# Side-chain substitutions in a minibinder for an HS6-type ribosomal protein

The binder covers a patch of its target made from the end of a strand, parts of two helices and a long loop, where hydrophobic side chains lie among lysines, acidic residues and exposed backbone. The target is the HS6-type ribosomal protein (S12/L30/L7a) from Hathewaya. All structures and binding outcomes here come from computation, not experiment.

Target sequence: MCLIKLSIINPGGIVMFKKDSKKIIGVKQSIKALKNLESLSYVQVYVARDAAEKVIKPLLELAQNNTLDVIYIPTMQELGEICNIDVGAAAALILENNIIDL

Starting binder, 80 residues: QNIIDIILKIIEPILDKMKPKIKKYYDKAKEKLGMKKTDGEDDDDSLTFDQIDDFADDDQEPLILRYFRLRRLYRRLRNL

This is the structural model for those sequences.
Amino acid sequence: MCLIKLSIINPGGIVMFKKDSKKIIGVKQSIKALKNLESLSYVQVYVARDAAEKVIKPLLELAQNNTLDVIYIPTMQELGEICNIDVGAAAALILENNIIDL
Amino acid sequence: QNIIDIILKIIEPILDKMKPKIKKYYDKAKEKLGMKKTDGEDDDDSLTFDQIDDFADDDQEPLILRYFRLRRLYRRLRNL
């Protein structure tokens, strides 16, 4: 089951699409995504405050170089819960797909 | 409750089939981090997604993600 929900209520023009946020989990995958995405305007970077600095530093530098805001979550366990996994996560990207809203 | 038990019986074999590959990545991560390896430990939550994913093959992130989401669902249903 993918994180993207399907909407069958798109008959064209008068029906609002449900917004669905894609999550990319982990420092490794987040760095890959930031380097390969054509547009970063819909990207939000999440980092756990209790993650080791050496682990998250490459992602933070990449976020700074691309002028991306970073949102800090108190713990890796809490960030894992946001990502719907039962282990902690050091970082994640949330891709806000505003195109579906209108 | 009977529906929950049926769902658990469907999920459990799927998790059991996925566990050996995930355990391989767990063991690699623990070795690199200098942690004790515990044979047969299935529910070890001491490692993060990042630590496990770092040692996976490039095309295995979807399997790892699906495993932890399915395991999360299993654990939540068991506690109902």

The binder meets the target mainly through its second and third helices. Each variant carries substitutions in the binder and is compared with the incumbent, the best design so far.

## E61R, L65D and R69I

In the third helix, binder Glu61 rests on target Gln29, Leu65 lies against target Ile25, and Arg69 hydrogen-bonds to the backbone of target Cys83. What follows when all three change?

Prediction: The variant is a poorer predicted binder. Arg61 still reaches target Gln29, but Asp65 leaves target Ile25 and Ile69 only grazes the surface. Losing a hydrophobic contact and a hydrogen-bond donor plausibly accounts for this.

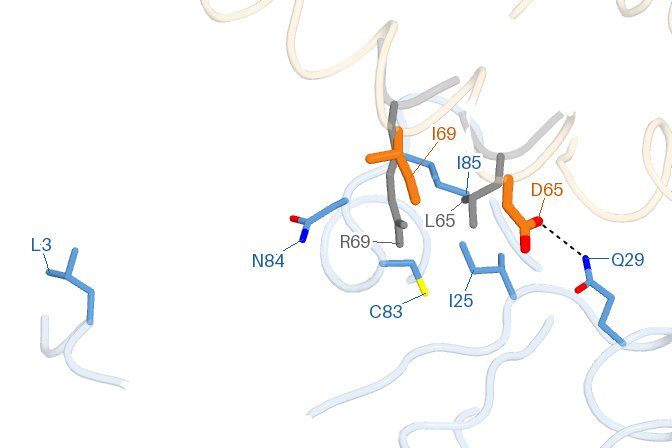
R69I and L65D near target Ile25 and Cys83, with old side chains gray, new ones orange and target residues blue. Each close-up shows one of several predicted models, with close polar atoms joined by dashes; the text follows the consensus of the predictions, so the two can differ.

## F49I and R75Y

Binder Phe49, in the second helix, covers target Ile25, Gly26 and Ile85 and makes a backbone hydrogen bond with target Gly88. Arg75, in the third, forms a salt bridge with target Asp86. How do isoleucine and tyrosine compare?

Prediction: Predicted binding is reduced. Ile49 keeps the backbone bond but trades target Ile25 and Gly26 for Val87 and Ala89, while neutral Tyr75 scarcely meets target Asp86. Either change could be responsible.

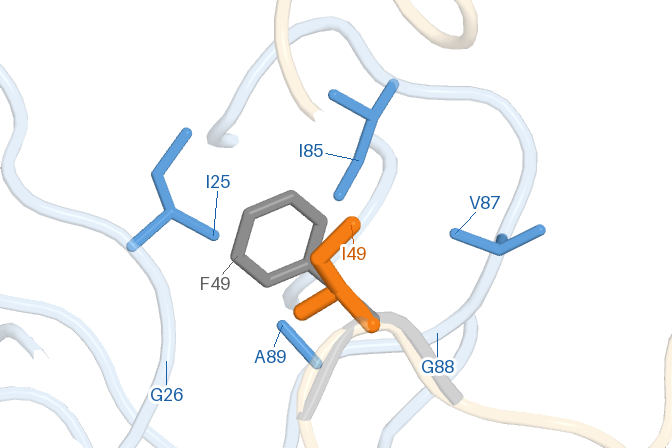
F49I beside target Ile25, Ile85 and Val87.

## K36P and F55E

Neither binder Lys36, in a loop, nor Phe55, in the second helix, has a lasting target contact. Do these substitutions matter?

Prediction: Predicted affinity increases, and this variant becomes the incumbent. Neither new residue engages the target, but binder Ala56 gains a backbone hydrogen bond to target Lys28. The effect may be indirect, through the binder's shape. This incumbent also shows salt bridges from binder Asp53 to target Lys28 and from binder Arg76 to target Glu81.

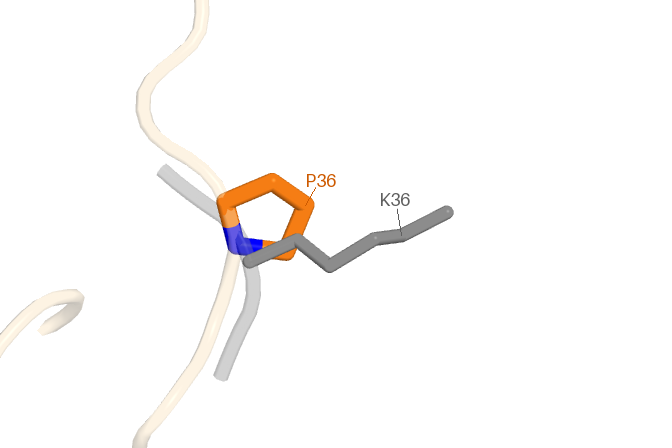
K36P, with no target residue close enough to draw.

## F49L, R72Q and R76K

Besides Phe49 on the hydrophobic patch, this variant replaces third-helix Arg72 and Arg76, both paired with target Glu81. Arg72 also lies along target Asn84, Ile85 and Asp86. What is the effect?

Prediction: Predicted affinity decreases sharply. Leu49 retains hydrophobic contacts and Gln72 hydrogen-bonds to the backbone of target Ile85, but both bridges to target Glu81 disappear. Lysine keeps the charge at binder position 76, yet may lack arginine's reach.

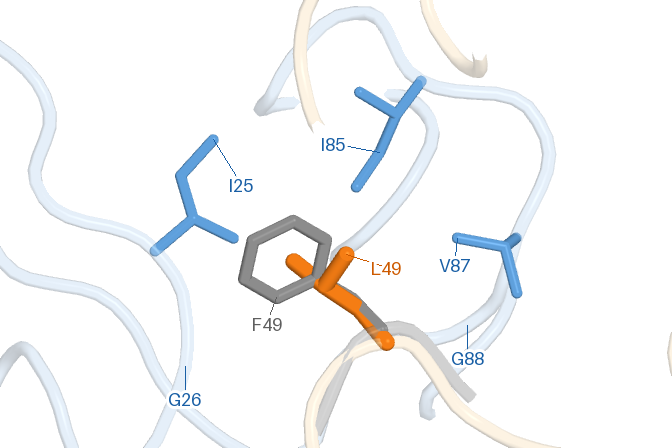
F49L among target Ile25, Ile85 and Val87.

## F49M, D50S and D58W

Binder Asp50, next to Phe49 and its hydrophobic contacts, hydrogen-bonds to the backbone of target Val27 and Ala90. Third-helix Asp58 pairs with target Lys32. How does the binder respond?

Prediction: It is far less likely to bind, by the model, which finds no reliable placement for it. Removing a ring and two carboxylates may weaken several anchors together, though no dependable contacts are available to check.

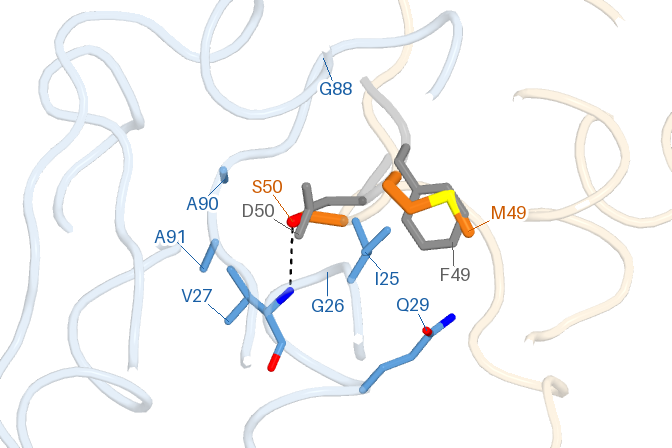
F49M and D50S near target Ile25, Val27 and Ala90.

## I52V and D54E

In the second helix, binder Ile52 makes no consistent target contact and Asp54 only brushes target Lys28. What does shortening one and lengthening the other do?

Prediction: Predicted binding is essentially unchanged, and the incumbent stays. Both new residues remain peripheral and keep their chemical character. Binder Asp53 loses its bridge to target Lys28 at no evident cost.

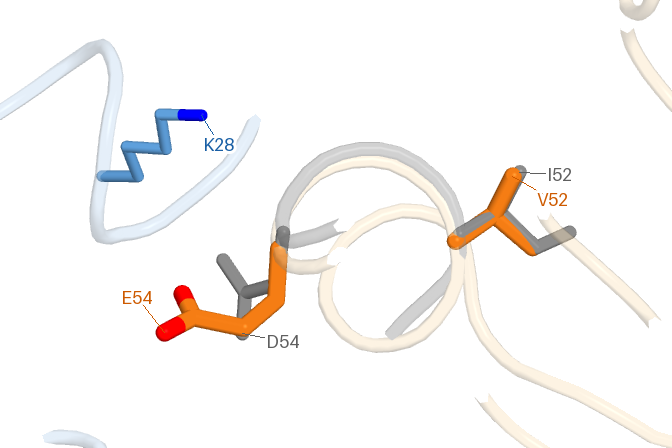
D54E and I52V, with target Lys28.

## D53N and R72L

Second-helix Asp53 bonds with target Lys28 and Gln29, while Arg72 pairs with target Glu81. What happens when both become neutral?

Prediction: The variant is a much poorer predicted binder. Asn53 hardly reaches its former partners. Leu72 still lies along target Asn84 to Asp86 but has no charge to offer target Glu81. A new backbone bond from binder Phe68 to target Asp86 apparently cannot compensate.

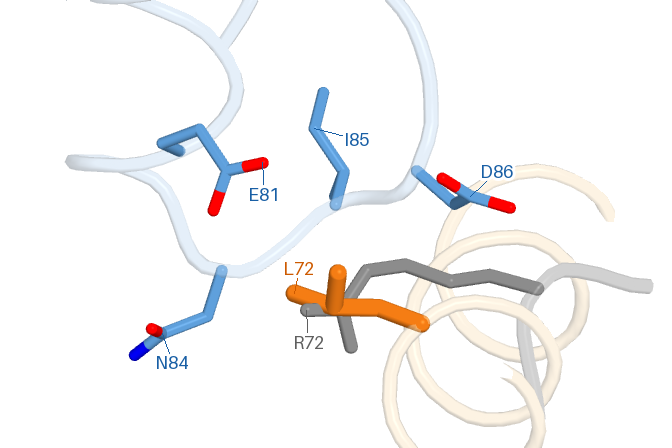
R72L beside target Glu81, Asn84, Ile85 and Asp86.

## D53S, A56D and R72N

Binder Asp53 and loop residue Ala56 both contact target Lys28, and Arg72 bridges to target Glu81. How do small polar replacements fare?

Prediction: Predicted binding is reduced. Ser53 keeps a hydrogen bond to target Gln29, Asp56 disengages, and binder Asp54 takes over at target Lys28. Asn72 bonds to the backbone of target Asn84, leaving its lost salt bridge as a likely cost.

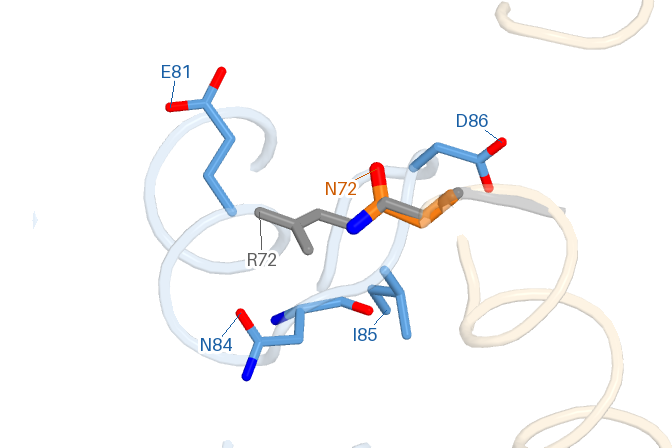
R72N near target Glu81 and Asn84.

## D45N, F49M and L65F

Binder loop residue Asp45 skims target Asp86 and Val87, while Phe49 and Leu65 share target Ile25. What if one position loses a ring and another gains one?

Prediction: Predicted affinity falls steeply. Asn45 disengages, Met49 leaves target Ile25 and Gly26, and Phe65 touches target Ile25 and Gln29. Binder Arg69 loses its bond to target Cys83, suggesting that the altered packing shifts the third helix.

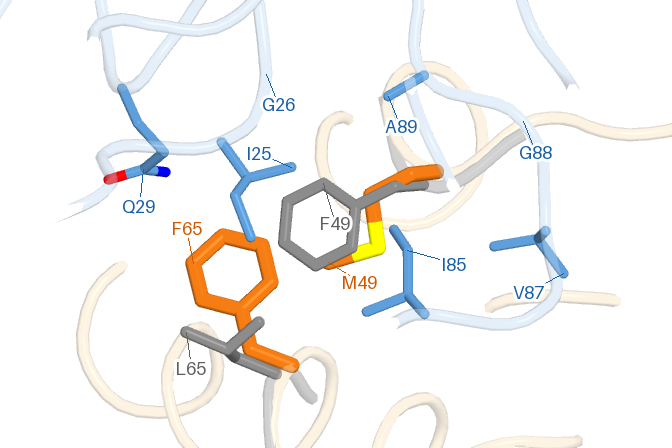
F49M and L65F around target Ile25, Gln29 and Ile85.

## L47Y, F49A and R75Y

Binder loop residue Leu47 lightly touches target Val87, Phe49 covers the hydrophobic patch, and Arg75 pairs with target Asp86. What does this combination yield?

Prediction: The variant is much less likely to bind, by the model, and its position on the target is uncertain. Alanine probably leaves the patch uncovered, and tyrosine cannot supply the charge of binder Arg75.

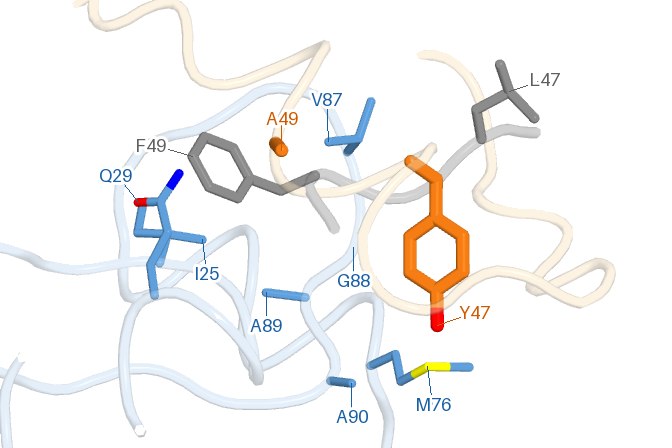
F49A and L47Y near target Ile25, Met76 and Val87.

## D45S, D50N and R72M

Binder Asp45 is at the interface's edge, Asp50 bonds to the backbone of target Val27 and Ala90, and Arg72 pairs with target Glu81. How do neutral side chains perform here?

Prediction: Predicted affinity decreases. Ser45 has no stable contact, Asn50 keeps the bond to target Ala90 but not Val27, and Met72 preserves packing without the salt bridge. A carboxylate, with both oxygens able to accept hydrogen bonds, may suit this target backbone better than an amide.

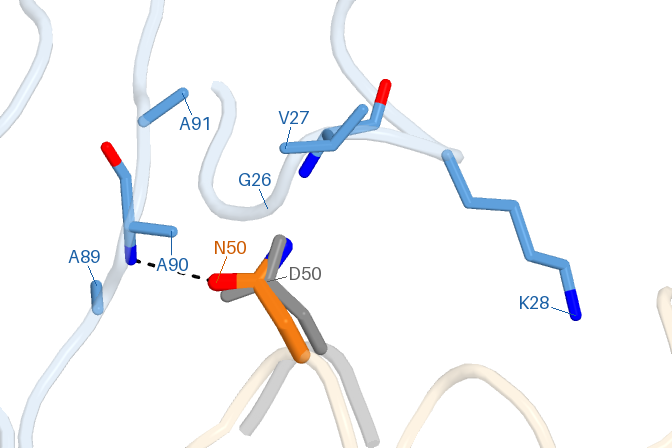
D50N beside target Gly26, Val27 and Ala90.

## E61L and R71L

In the third helix, binder Glu61 touches target Gln29, and Arg71 both lies against and pairs with target Asp86. What does leucine do at these sites?

Prediction: Predicted binding is greatly reduced. Both leucines touch the same partners, but Leu71 places hydrocarbon against an acid and forms no salt bridge, a probable cost. Elsewhere, binder Phe49 loses target Ile85 and binder Asp53 loses its bonds to target Lys28.

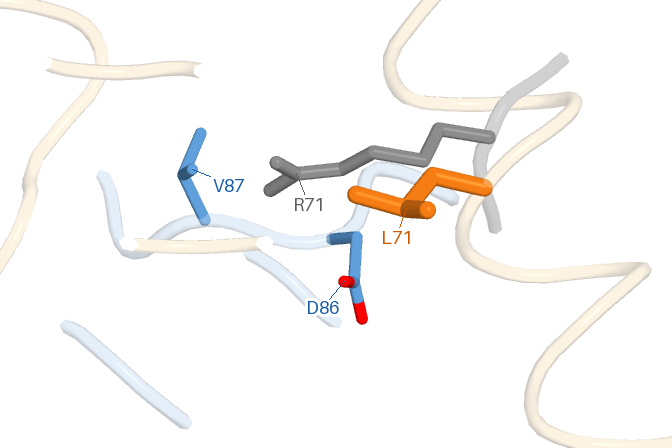
R71L next to target Asp86 and Val87.

## D45Y, R71Y and R76Q

Binder Asp45 makes only glancing contacts, while Arg71 and Arg76 pair with target Asp86 and Glu81, respectively. What do two tyrosines and a glutamine bring?

Prediction: This is a far poorer predicted binder. Tyr71 rests on target Asp86 without a salt bridge, and Tyr45 and Gln76 find no regular partner. Less positive charge facing the target's acids is a reasonable explanation.

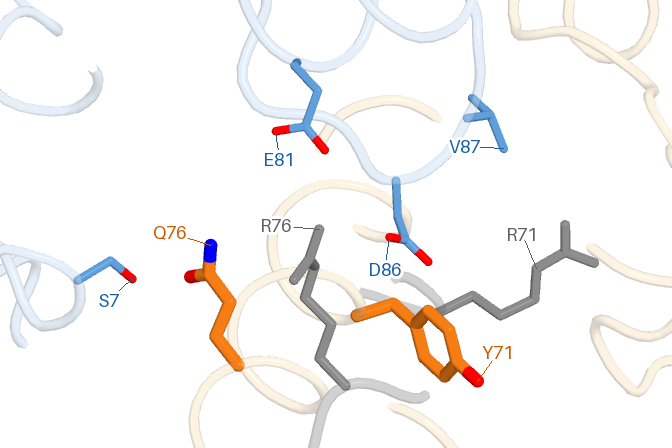
R71Y and R76Q with target Glu81 and Asp86.

## D45A, F49Y and D53A

This variant trims peripheral Asp45, adds a hydroxyl to Phe49 on the hydrophobic patch, and removes the Asp53 carboxylate that meets target Lys28 and Gln29. What is the net result?

Prediction: Predicted binding is about the same, so the incumbent stays. Tyr49 covers target Ile25, Ile85 and Val87, Ala45 disengages, and Ala53 just grazes target Gln29. Either the Asp53 bonds are dispensable or another substitution offsets their loss.

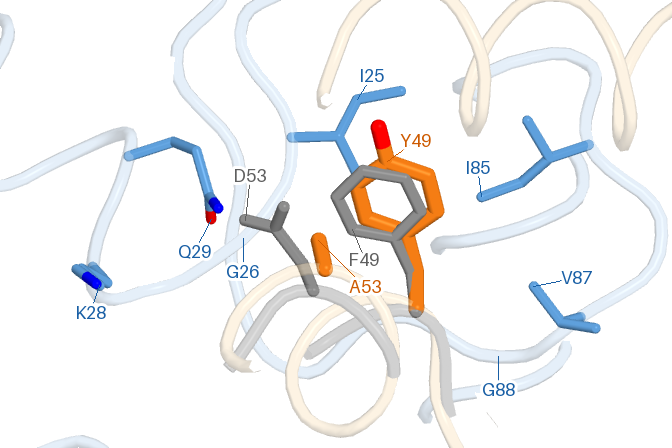
F49Y and D53A near target Ile25, Lys28, Gln29 and Ile85.

## D53S, R71N and R76E

Binder Asp53, Arg71 and Arg76 pair with target Lys28, Asp86 and Glu81, respectively. What comes of neutralizing two charges and reversing the third?

Prediction: The variant is less likely to bind, by the model. Ser53 hydrogen-bonds to target Gln29 and Asn71 to target Asp86, but Glu76 makes no lasting contact. Binder Arg72 also loses target Glu81, perhaps because the new acid competes for it.

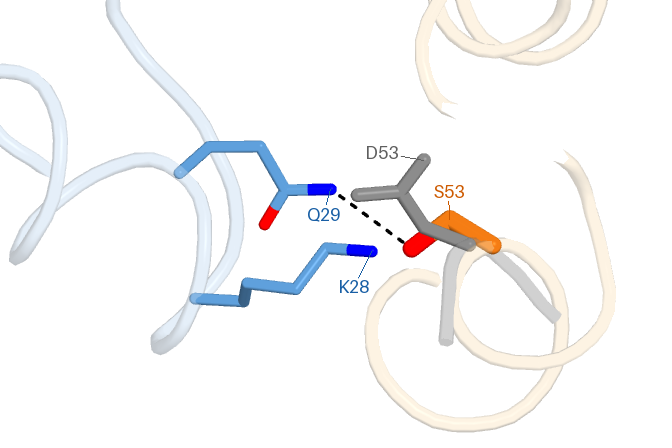
D53S beside target Lys28 and Gln29.

## P20K, F49Y and E61V

Binder Pro20 lies in the first helix without a target partner, Phe49 covers the hydrophobic patch, and Glu61 rests on target Gln29. How does this set compare?

Prediction: Predicted binding is improved, and the variant becomes the incumbent. Tyr49 keeps phenylalanine's contacts, Val61 largely withdraws from target Gln29, and binder Asp58 now hydrogen-bonds to that glutamine. Lys20 stays off the interface but might steady its helix, which proline tends to kink. No substitution can be credited alone.

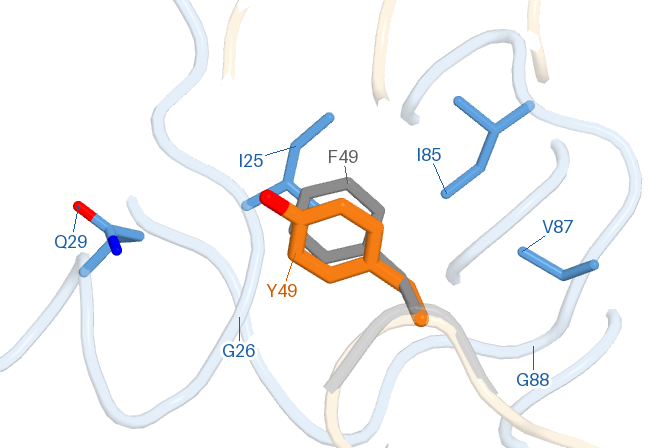
F49Y against target Ile25, Gly26 and Ile85.

## L47F, R69Y and R72L

Binder Leu47 brushes target Val87, Arg69 bonds to the backbone of target Cys83, and Arg72 pairs with target Glu81. What does a more hydrophobic face do?

Prediction: Predicted affinity drops heavily, and no trustworthy arrangement of the complex emerges. Removing both arginines may deprive the third helix of polar contacts that position it.

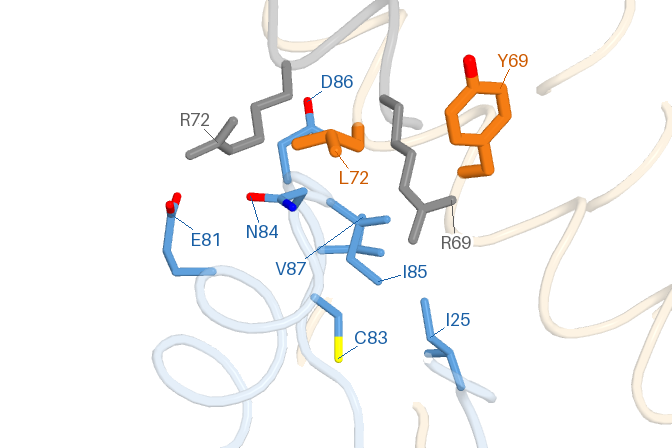
R72L and R69Y near target Glu81 and Cys83, with the variant laid onto the earlier design's pose.

## A56G, V61A and R72L

Binder Ala56 makes a backbone bond to target Lys28, Val61 skims target Gln29, and Arg72 bridges to target Glu81. What results from shrinking all three?

Prediction: The variant is a much poorer predicted binder, with no dependable docking position. Glycine may loosen the binder's loop, and leucine cannot pair with target Glu81. Every variant replacing binder Arg72 ranks lower, although each carries other substitutions too.

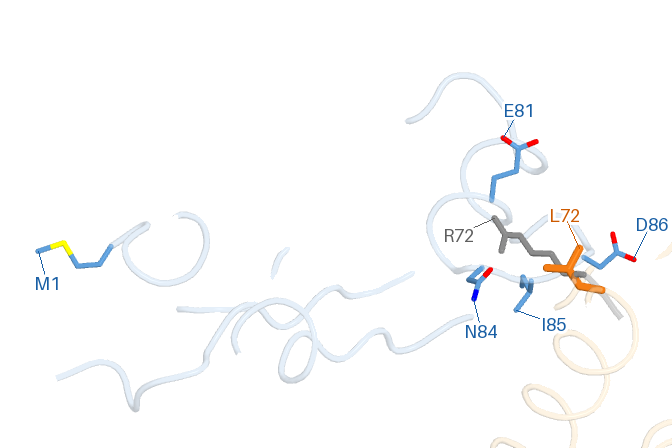
R72L near target Glu81, Asn84 and Asp86.

## The final design

The best design carries P20K, K36P, F49Y, F55E and E61V. It is a far better predicted binder than the start, with a confidently modelled interface.

Final sequence: QNIIDIILKIIEPILDKMKKKIKKYYDKAKEKLGMPKTDGEDDDDSLTYDQIDDEADDDQVPLILRYFRLRRLYRRLRNL

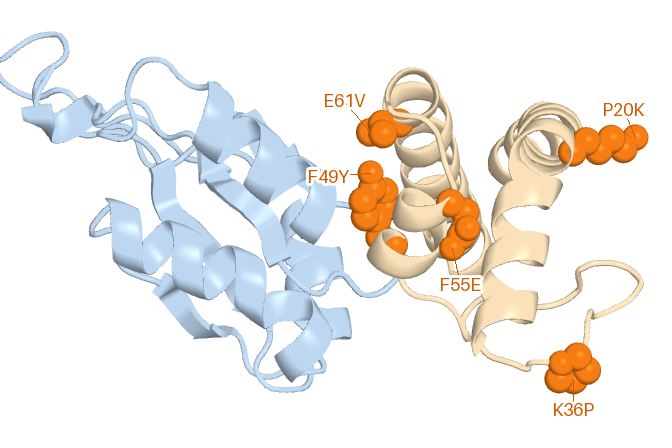
The final complex, with the target pale blue, the binder pale orange and side chains that differ from the start as orange spheres.

## What this target wants

The predictions favor an aromatic ring, phenylalanine or tyrosine, at binder position 49, covering target Ile25, Gly26 and Ile85 while its backbone bonds to target Gly88. Binder Leu65 and Phe68 complete the hydrophobic contact with target Ile25, Ile85 and Val87.

They also favor arginines along the third helix: binder Arg71 and Arg75 for target Asp86, Arg72 for target Glu81, and Arg69 for the backbone of target Cys83. Binder Arg76 appears worth keeping, though its bridge is not among the final design's main contacts. On the other side, aspartate suits binder position 50, against the backbone of target Val27 and Ala90, and position 58, against target Lys32. Binder Asp53 meets target Lys28 and Gln29 but seems more negotiable.

Because the substitutions come in groups, these preferences are inferences. The predictions argue against non-aromatic residues at binder position 49 and against trading the arginines for neutral or acidic side chains, even when the replacement still touches the target.